# Fitting a minibinder to a YokE-like PH domain

How can a small helical protein hold a surface where oily side chains, acidic groups and exposed backbone lie close together? Covering the oily parts releases water, but any polar group buried along the way needs a new partner. That was the problem posed by this site on a YokE-like PH domain-containing protein from Paracholeplasma.

Target sequence: MKVNELIDQIKQTSDYSGNKPTYIGILPNDGGIINTFPQAILTFDETTFNVYLFDGLIRLKYAGENYRFSFSDLREIELGKYNFKERYIKLVFSDTRFIAFNYRLKVKDFDVQKENIEAFIDKLEQISTSSN

Starting binder, a 75-residue minibinder: MTKMERALRTVERVIKLMGDKTAEAISIIKANPGDRKIAREALTALGKSLAPMIEHMTNVLEEAAFGLPYKRYSN

Computed backbone of the complex, before any changes:
């Protein structure tokens, strides 16, 4: 499944918001907000970020499940290396719940992936520096 | 609840999710008898789905047992 096709599915609905879409994989944990293993699209703007979940095995489908978060609700940001190809982000909110996901810097047929996720990380680092 | 108890609950959830993905692949293959192309696609997609689930369970258990996440970097 091409990532641009996933983005197009969201854009065919009224749900799409933000910009700089990134392809991510959700990591389920006890106490996490999302407790499945979905492939997802991440978008963000100046104040919020959005996670759009996809179902399926061979052909992924957007069925309306999405989450919107405010950057102002973040308490803790963890950035790290997940394995030799992937990195991870864990975002903990003021109510102690969290979301964690992995990503790759390069995704086939999606040349903006690296630029977009680096912009998201730059935004997170901005927030971390400001809270000090 | 202890860190190990939370880790085991995550592992139980991931095992269920792996079962769900396997059942989905089997359903696709059964629905398309004789179609070797779709069977290969389903098995390839299943393998790609299961691999990160196995890795995640390992990381969760290692963190709970030894205190620090395997191959993590913090800000």
């Amino acid at each position: 499944m091409k990532v641009n096709e996933l983005i197009d599915q969201i854009k065919q609905t009224s749900d799409y918001s933000g910009n700089k879409p990134t392809y991510i994989g959700i990591l389920p944990n006890d106490g996490g907000i999302i407790n499945t293993f979905p492939q997802a699209i991440l978008t963000f703007d100046e104040t919020t970020f959005n996670v759009y979940l996809f179902d399926g095995l061979i052909r992924l489908k957007y069925a309306g499940e999405n989450y919107r978060f405010s950057f102002s609700d973040l308490r803790e940001i963890e950035l790290g290396k997940y394995n030799f190809k992937e990195r991870y982000i864990k975002l903990v909110f003021s109510d102690t719940r969290f979301i964690a996901f992995n990503y790759r810097l390069k995704v086939k047929d999606f040349d903006v992936q690296k630029e977009n996720i680096e912009a998201f990380i730059d935004k997170l680092e901005q927030i971390s520096t400001s809270s000090n | 609840m202890t860190k190990m108890e939370r880790a085991l609950r995550t592992v139980e959830r991931v095992i269920k999710l792996m079962g769900d993905k396997t059942a989905e692949a089997i359903s696709i293959i059964k629905a398309n008898p004789g179609d070797r192309k779709i069977a290969r696609e389903a098995l390839t997609a299943l393998g790609k789905s299961l691999a990160p689930m196995i890795e995640h369970m390992t990381n969760v258990l290692e963190e709970a047992a030894f205190g620090l996440p395997y191959k993590r970097y913090s800000n």

All the structures and binding effects described here were computed, and none was observed in an experiment. A script chose the mutations, making each design from the best design so far.

## The binder's tail and the target's acidic strand

We begin with p.Tyr70Lys, at a binder loop position where tyrosine had no lasting contact with the target. The mutation was predicted to be tolerated, with no real gain, and was not kept. Lysine lay against the target's Glu78 and formed a salt bridge. Such an exposed charge pair may barely repay the cost of displacing water.

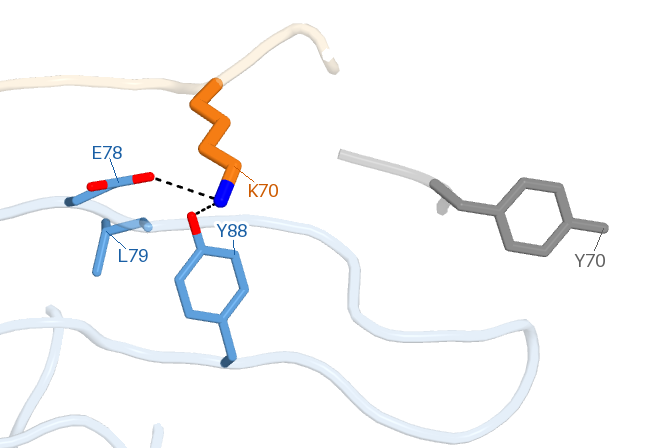
Close-up of p.Tyr70Lys near target Glu78, Leu79 and Tyr88, with the old binder laid onto the new pose, the old side chain gray, the new one orange and target residues blue. The close-ups each come from a single predicted structure, whose polar contacts are dashed; only those that persist from model to model count as bonds in the text.

## The first helix and the loop around target Phe37

In the binder's first helix, Leu17 rested against the target's Pro28, Thr36 and Phe37. The design carrying p.Leu17Gly came out behind in the prediction. Glycine held none of those contacts, although binder Arg13 and His56 gained others. Removing the side chain probably uncovered a nonpolar patch and loosened the helix.

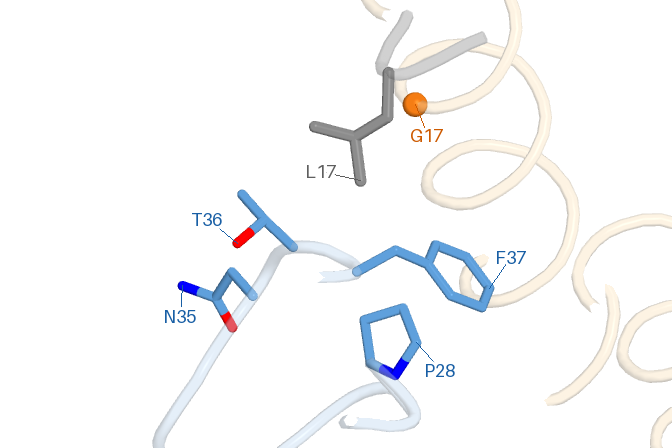
The site of p.Leu17Gly, with target Pro28, Asn35, Thr36 and Phe37.

With p.Leu17Pro, a small ring replaced the same leucine over those target residues. This was predicted to be damaging. Proline reached only the target's Phe37, and binder His56 lost its nonpolar contact with target Pro28. Proline also lacks the backbone hydrogen that a helix needs, so distortion may have compounded the poorer coverage.

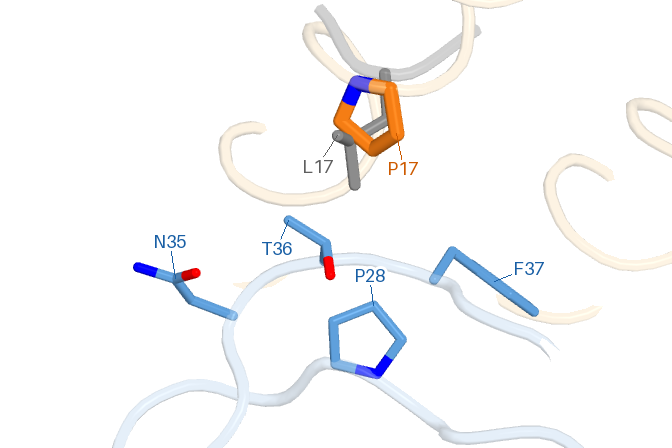
Target Pro28, Asn35, Thr36 and Phe37 around p.Leu17Pro.

The pair p.Leu17Trp + p.Leu46Gln changed that leucine again, along with one in the second helix that only grazed target Leu57. It fell behind in the prediction. Tryptophan touched the target's Thr36 and Phe37 but missed Pro28, while glutamine remained marginal. Either an awkward ring or a less oily helix could have been responsible. Leu17 and Leu46 both stayed.

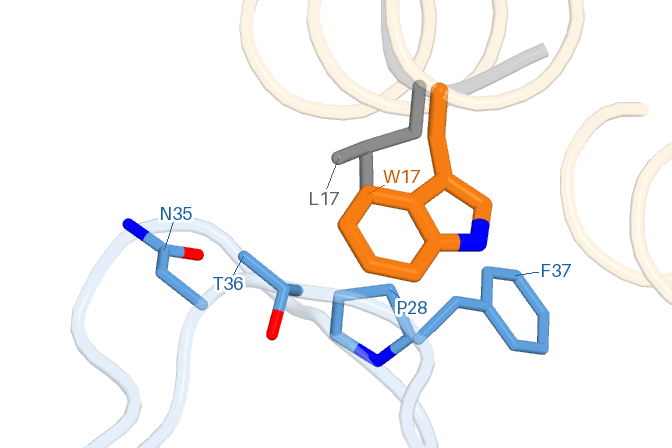
A view of p.Leu17Trp beside target Pro28, Asn35, Thr36 and Phe37.

## The binder's short strand

Binder Tyr73 lay against the target's Gly80. With p.Tyr73Ile, the design came out level in the prediction and was not adopted. Isoleucine touched target Lys81 instead, and binder Glu55 lost contact with target Tyr82. Isoleucine suits strands, and may simply have traded one modest contact for another.

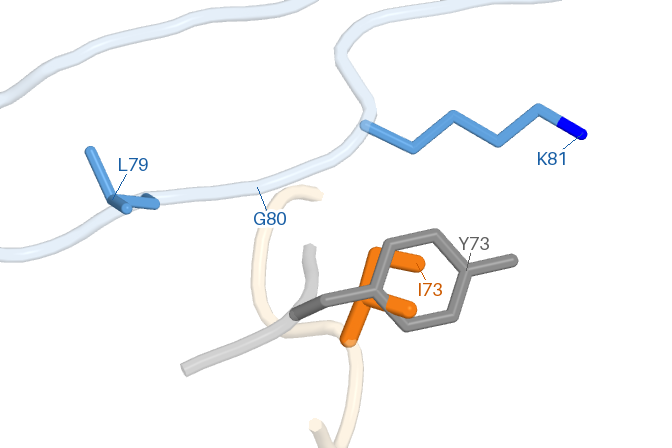
The strand mutation p.Tyr73Ile, with target Leu79, Gly80 and Lys81.

## Target Asp30 and the Leu57–Ile58 patch

In p.Arg6Gln + p.Glu41Tyr, the binder's arginine had lain against target Asp30, forming a salt bridge and a hydrogen bond to its backbone. The glutamate had only brushed target Ile58. The prediction put this design behind. Both new side chains made only glancing contact with those partners. Losing the charge pair was a plausible cause, though the two mutations were not separated.

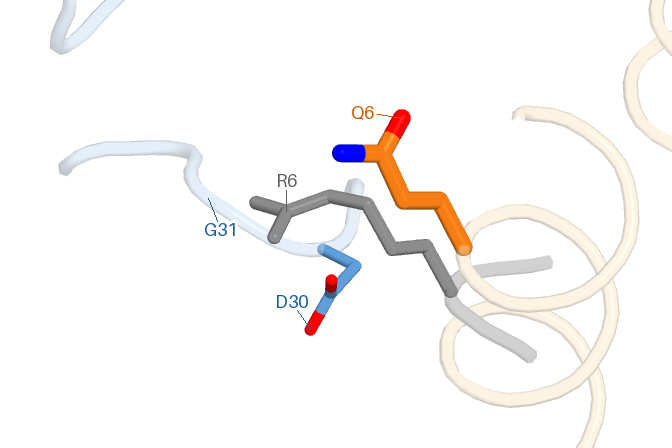
Close-up of p.Arg6Gln with target Asp30 and Gly31.

Ala45, in the binder's second helix, sat against the target's Leu57 and Ile58. Its replacement in p.Ala45Trp was predicted to be damaging. The modelled complex was too uncertain for new contacts to be assigned. Tryptophan's double ring may have been too large for the space, but that remained a guess.

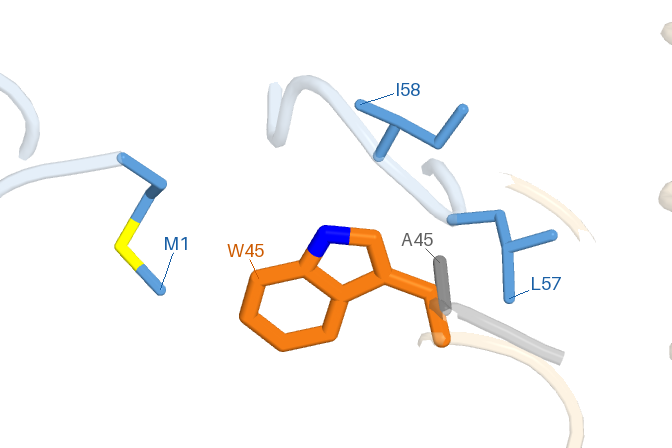
The site of p.Ala45Trp, with target Met1, Leu57 and Ile58.

## The two helices around target Phe37

The mutation p.Pro52Arg replaced a proline in the binder's second helix that scarcely reached target Tyr82. It came out ahead in the prediction and became the best design so far. Arginine lay along the target's Gly25 and Phe37 and hydrogen-bonded to the backbone of Gly25, Ile26 and Phe37. Its long stem and hydrogen-donating tip probably suited this mixture of nonpolar surface and exposed carbonyls. Removing proline may also have steadied the helix.

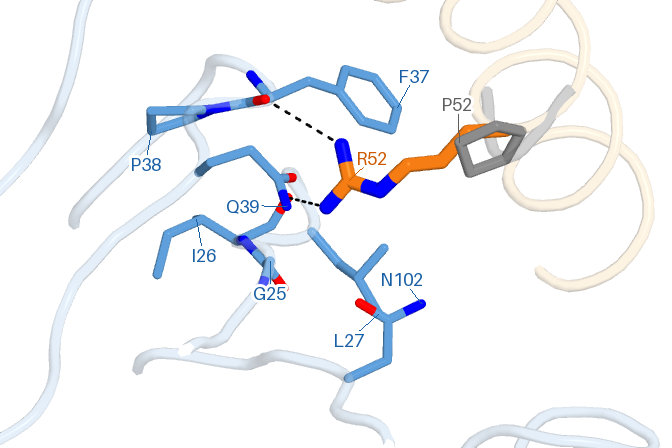
A view of p.Pro52Arg among target Gly25, Ile26, Phe37 and Gln39.

In this background, binder Leu17 touched the target's Thr36 and Phe37. The design with p.Leu17Tyr came out behind in the prediction. Tyrosine kept both contacts, reached target Asn35 and hydrogen-bonded to its backbone, so the contacts alone did not explain the loss. Taken together, the variants suggested that leucine's size and shape fitted better than smaller residues or aromatic rings.

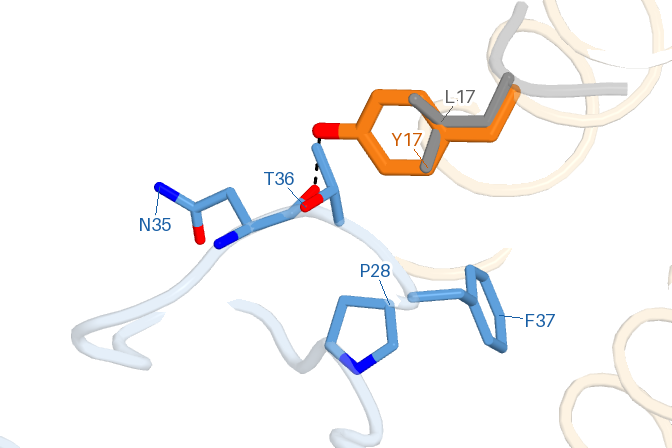
Target Pro28, Asn35, Thr36 and Phe37 beside p.Leu17Tyr.

The design p.Met53Tyr + p.Tyr73Ile altered a binder methionine touching target Phe37 and the strand tyrosine, which now touched target Leu79. The pair was predicted to be advantageous, and both mutations were carried forward. Tyr53 kept the contact with target Phe37, while Ile73 only skimmed the target strand from Glu76 to Leu79. An aromatic pairing may have helped. Isoleucine alone had made little difference earlier, but in another background, so neither mutation could take sole credit.

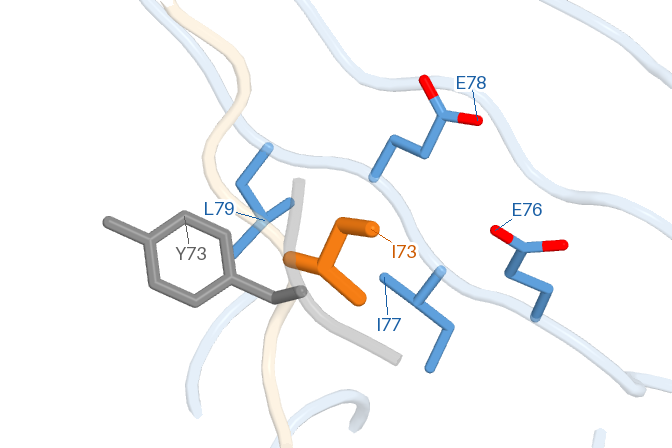
Close-up of p.Tyr73Ile along target Glu76, Ile77, Glu78 and Leu79.

## The flanks at target Glu78 and Leu57

Binder Tyr70 still had no stable partner when p.Tyr70Lys was tried on this new best design. The predicted result was essentially unchanged, and tyrosine stayed. Lysine again formed a salt bridge with target Glu78, reinforcing the inference that this exposed pairing was worth little.

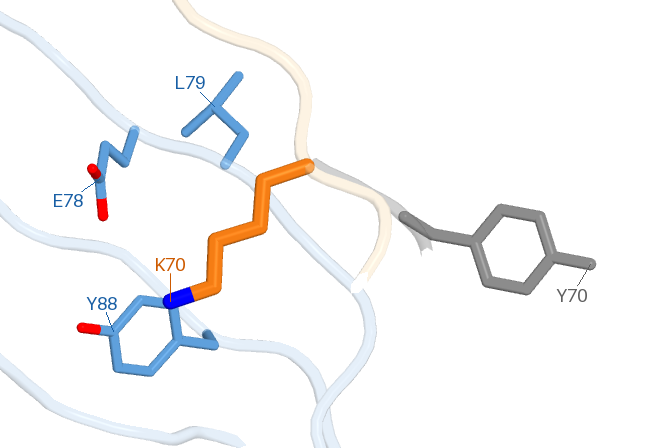
The site of p.Tyr70Lys near target Glu78, Leu79 and Tyr88, with the old binder laid onto the new pose.

Binder Ala45 now touched only the target's Leu57. The mutation p.Ala45Phe was predicted to be tolerated, without improving on the best design so far. Phenylalanine reached both Leu57 and Ile58 of the target. There was apparently room for a single ring, though its extra coverage brought no clear reward.

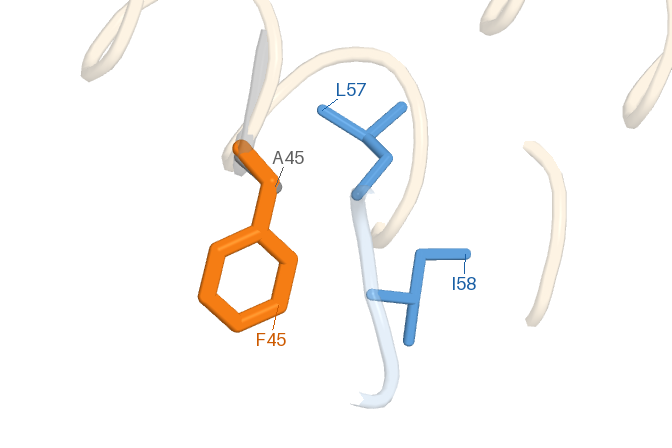
A view of p.Ala45Phe with target Leu57 and Ile58.

## The second helix and the tail beyond it

Binder His56 lay against the target's Leu27, Pro28 and Phe37 and hydrogen-bonded to the Pro28 backbone, while binder Arg72 only grazed target Glu78, Leu79 and Gly80. Changing both, in p.His56Ile + p.Arg72Tyr, put the design far behind in the prediction. Isoleucine still touched Leu27 and Pro28 but lost Phe37 and the hydrogen bond, and tyrosine rested against Glu78. Binder Arg6 and Arg52 also lost polar contacts. An unpartnered target carbonyl could have been costly, as could removing positive charge near an acidic strand.

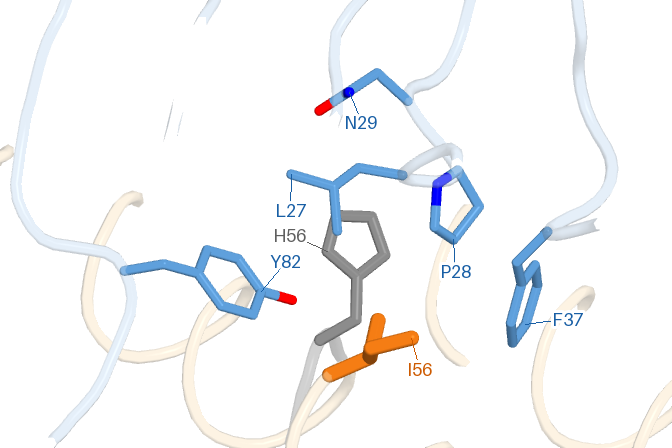
Target Leu27, Pro28, Asn29, Phe37 and Tyr82 around p.His56Ile.

The mutation p.Glu63Asp shortened an acidic side chain in the binder's second helix that had no persistent target contact. This design came out ahead in the prediction and became the best design so far. Aspartate made no lasting contact either, but binder Asn59 now touched target Tyr82, and binder Tyr70 met target Leu79 and Gly80. The effect was presumably indirect, perhaps a repositioning of the tail.

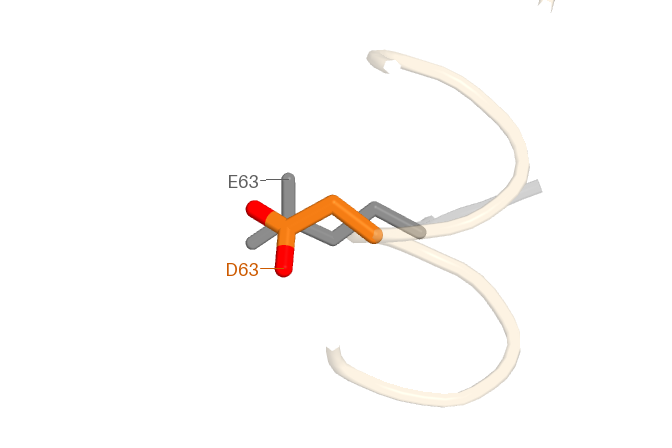
The site of p.Glu63Asp, with no target residue close enough to be drawn.

## The target's Leu57 loop

With Asp63 in place, p.Ala45Phe again replaced the binder alanine touching target Leu57. It came out about even in the prediction and was not retained. The ring added contact with target Ile58, while binder Ile73 lost contact with target Ser128. As before, covering more of this patch seemed to offer little.

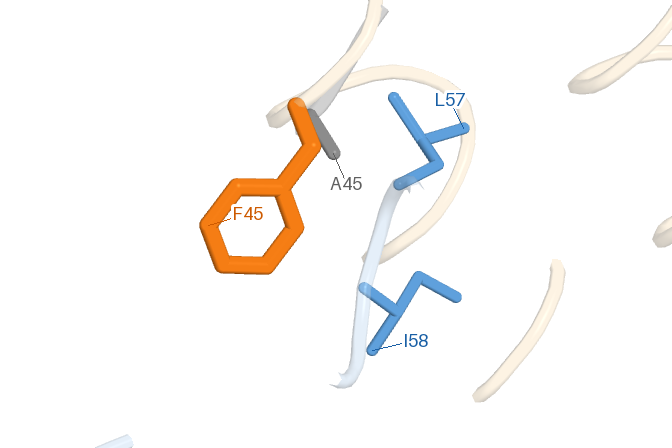
Close-up of p.Ala45Phe beside target Leu57 and Ile58.

Ala25, in the binder's first helix, made only slight contact with target Leu57. The mutation p.Ala25Arg was predicted to be severely damaging. Arginine lay against Leu57 and hydrogen-bonded to its backbone, but binder Glu24 lost its own bond to that backbone. Binder Glu41 and Ala45 also lost their contacts with target Ile58 and Leu57, respectively. The long, charged side chain probably disturbed an existing fit.

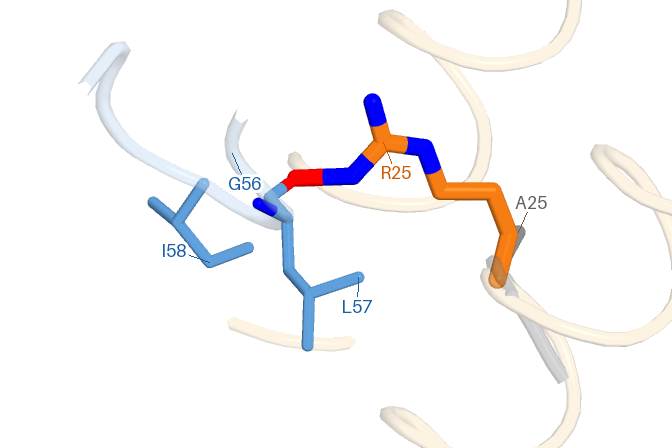
A view of p.Ala25Arg with target Gly56, Leu57 and Ile58.

## The whole interface

The best design overall carried p.Pro52Arg + p.Met53Tyr + p.Glu63Asp + p.Tyr73Ile. It came out far ahead of the start in the prediction, with a confidently modelled interface.

Its sequence: MTKMERALRTVERVIKLMGDKTAEAISIIKANPGDRKIAREALTALGKSLARYIEHMTNVLEDAAFGLPYKRISN

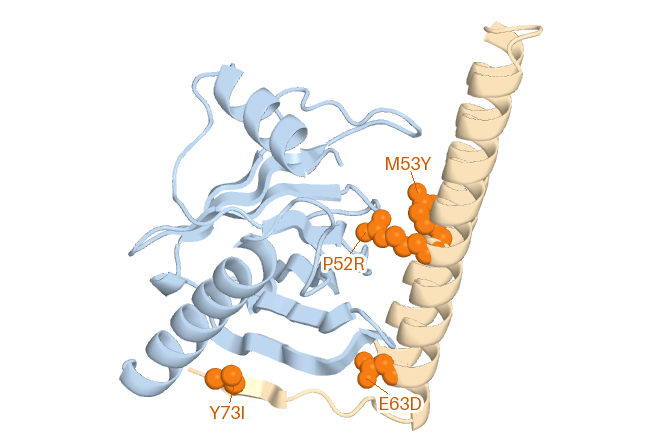
The whole final complex, with the target pale blue, the binder pale orange and the side chains that differ from the start shown as orange spheres.

What, then, did this target want? The predictions favored surrounding its Phe37 with binder Val14, Leu17, Arg52, Tyr53 and His56. Leucine was preferred at position 17. Position 52 benefited from a long side chain able to donate hydrogen bonds to the target's backbone. Tyrosine at 53 and histidine at 56 were also favored, although both were tested only in paired mutations.

Around that center, the models placed binder Arg6 and Arg9 against target Asp30, and binder Lys21, Glu24, Ile28 and Ala45 against target Leu57. Position 25 was best left as a small alanine, while 45 accepted alanine or phenylalanine. In the tail, binder Lys71 and Ile73 paired backbone to backbone with the target's strand, and Arg72 met its acidic Glu76 and Glu78. Aspartate at binder position 63 was favored without direct contact.

The predictions argued against glycine, proline or aromatic rings at binder position 17, tryptophan at 45 and arginine at 25. They gave little reward for an extra salt bridge at 70, and favored new contacts that complemented the target's backbone while leaving the neighboring fit largely intact.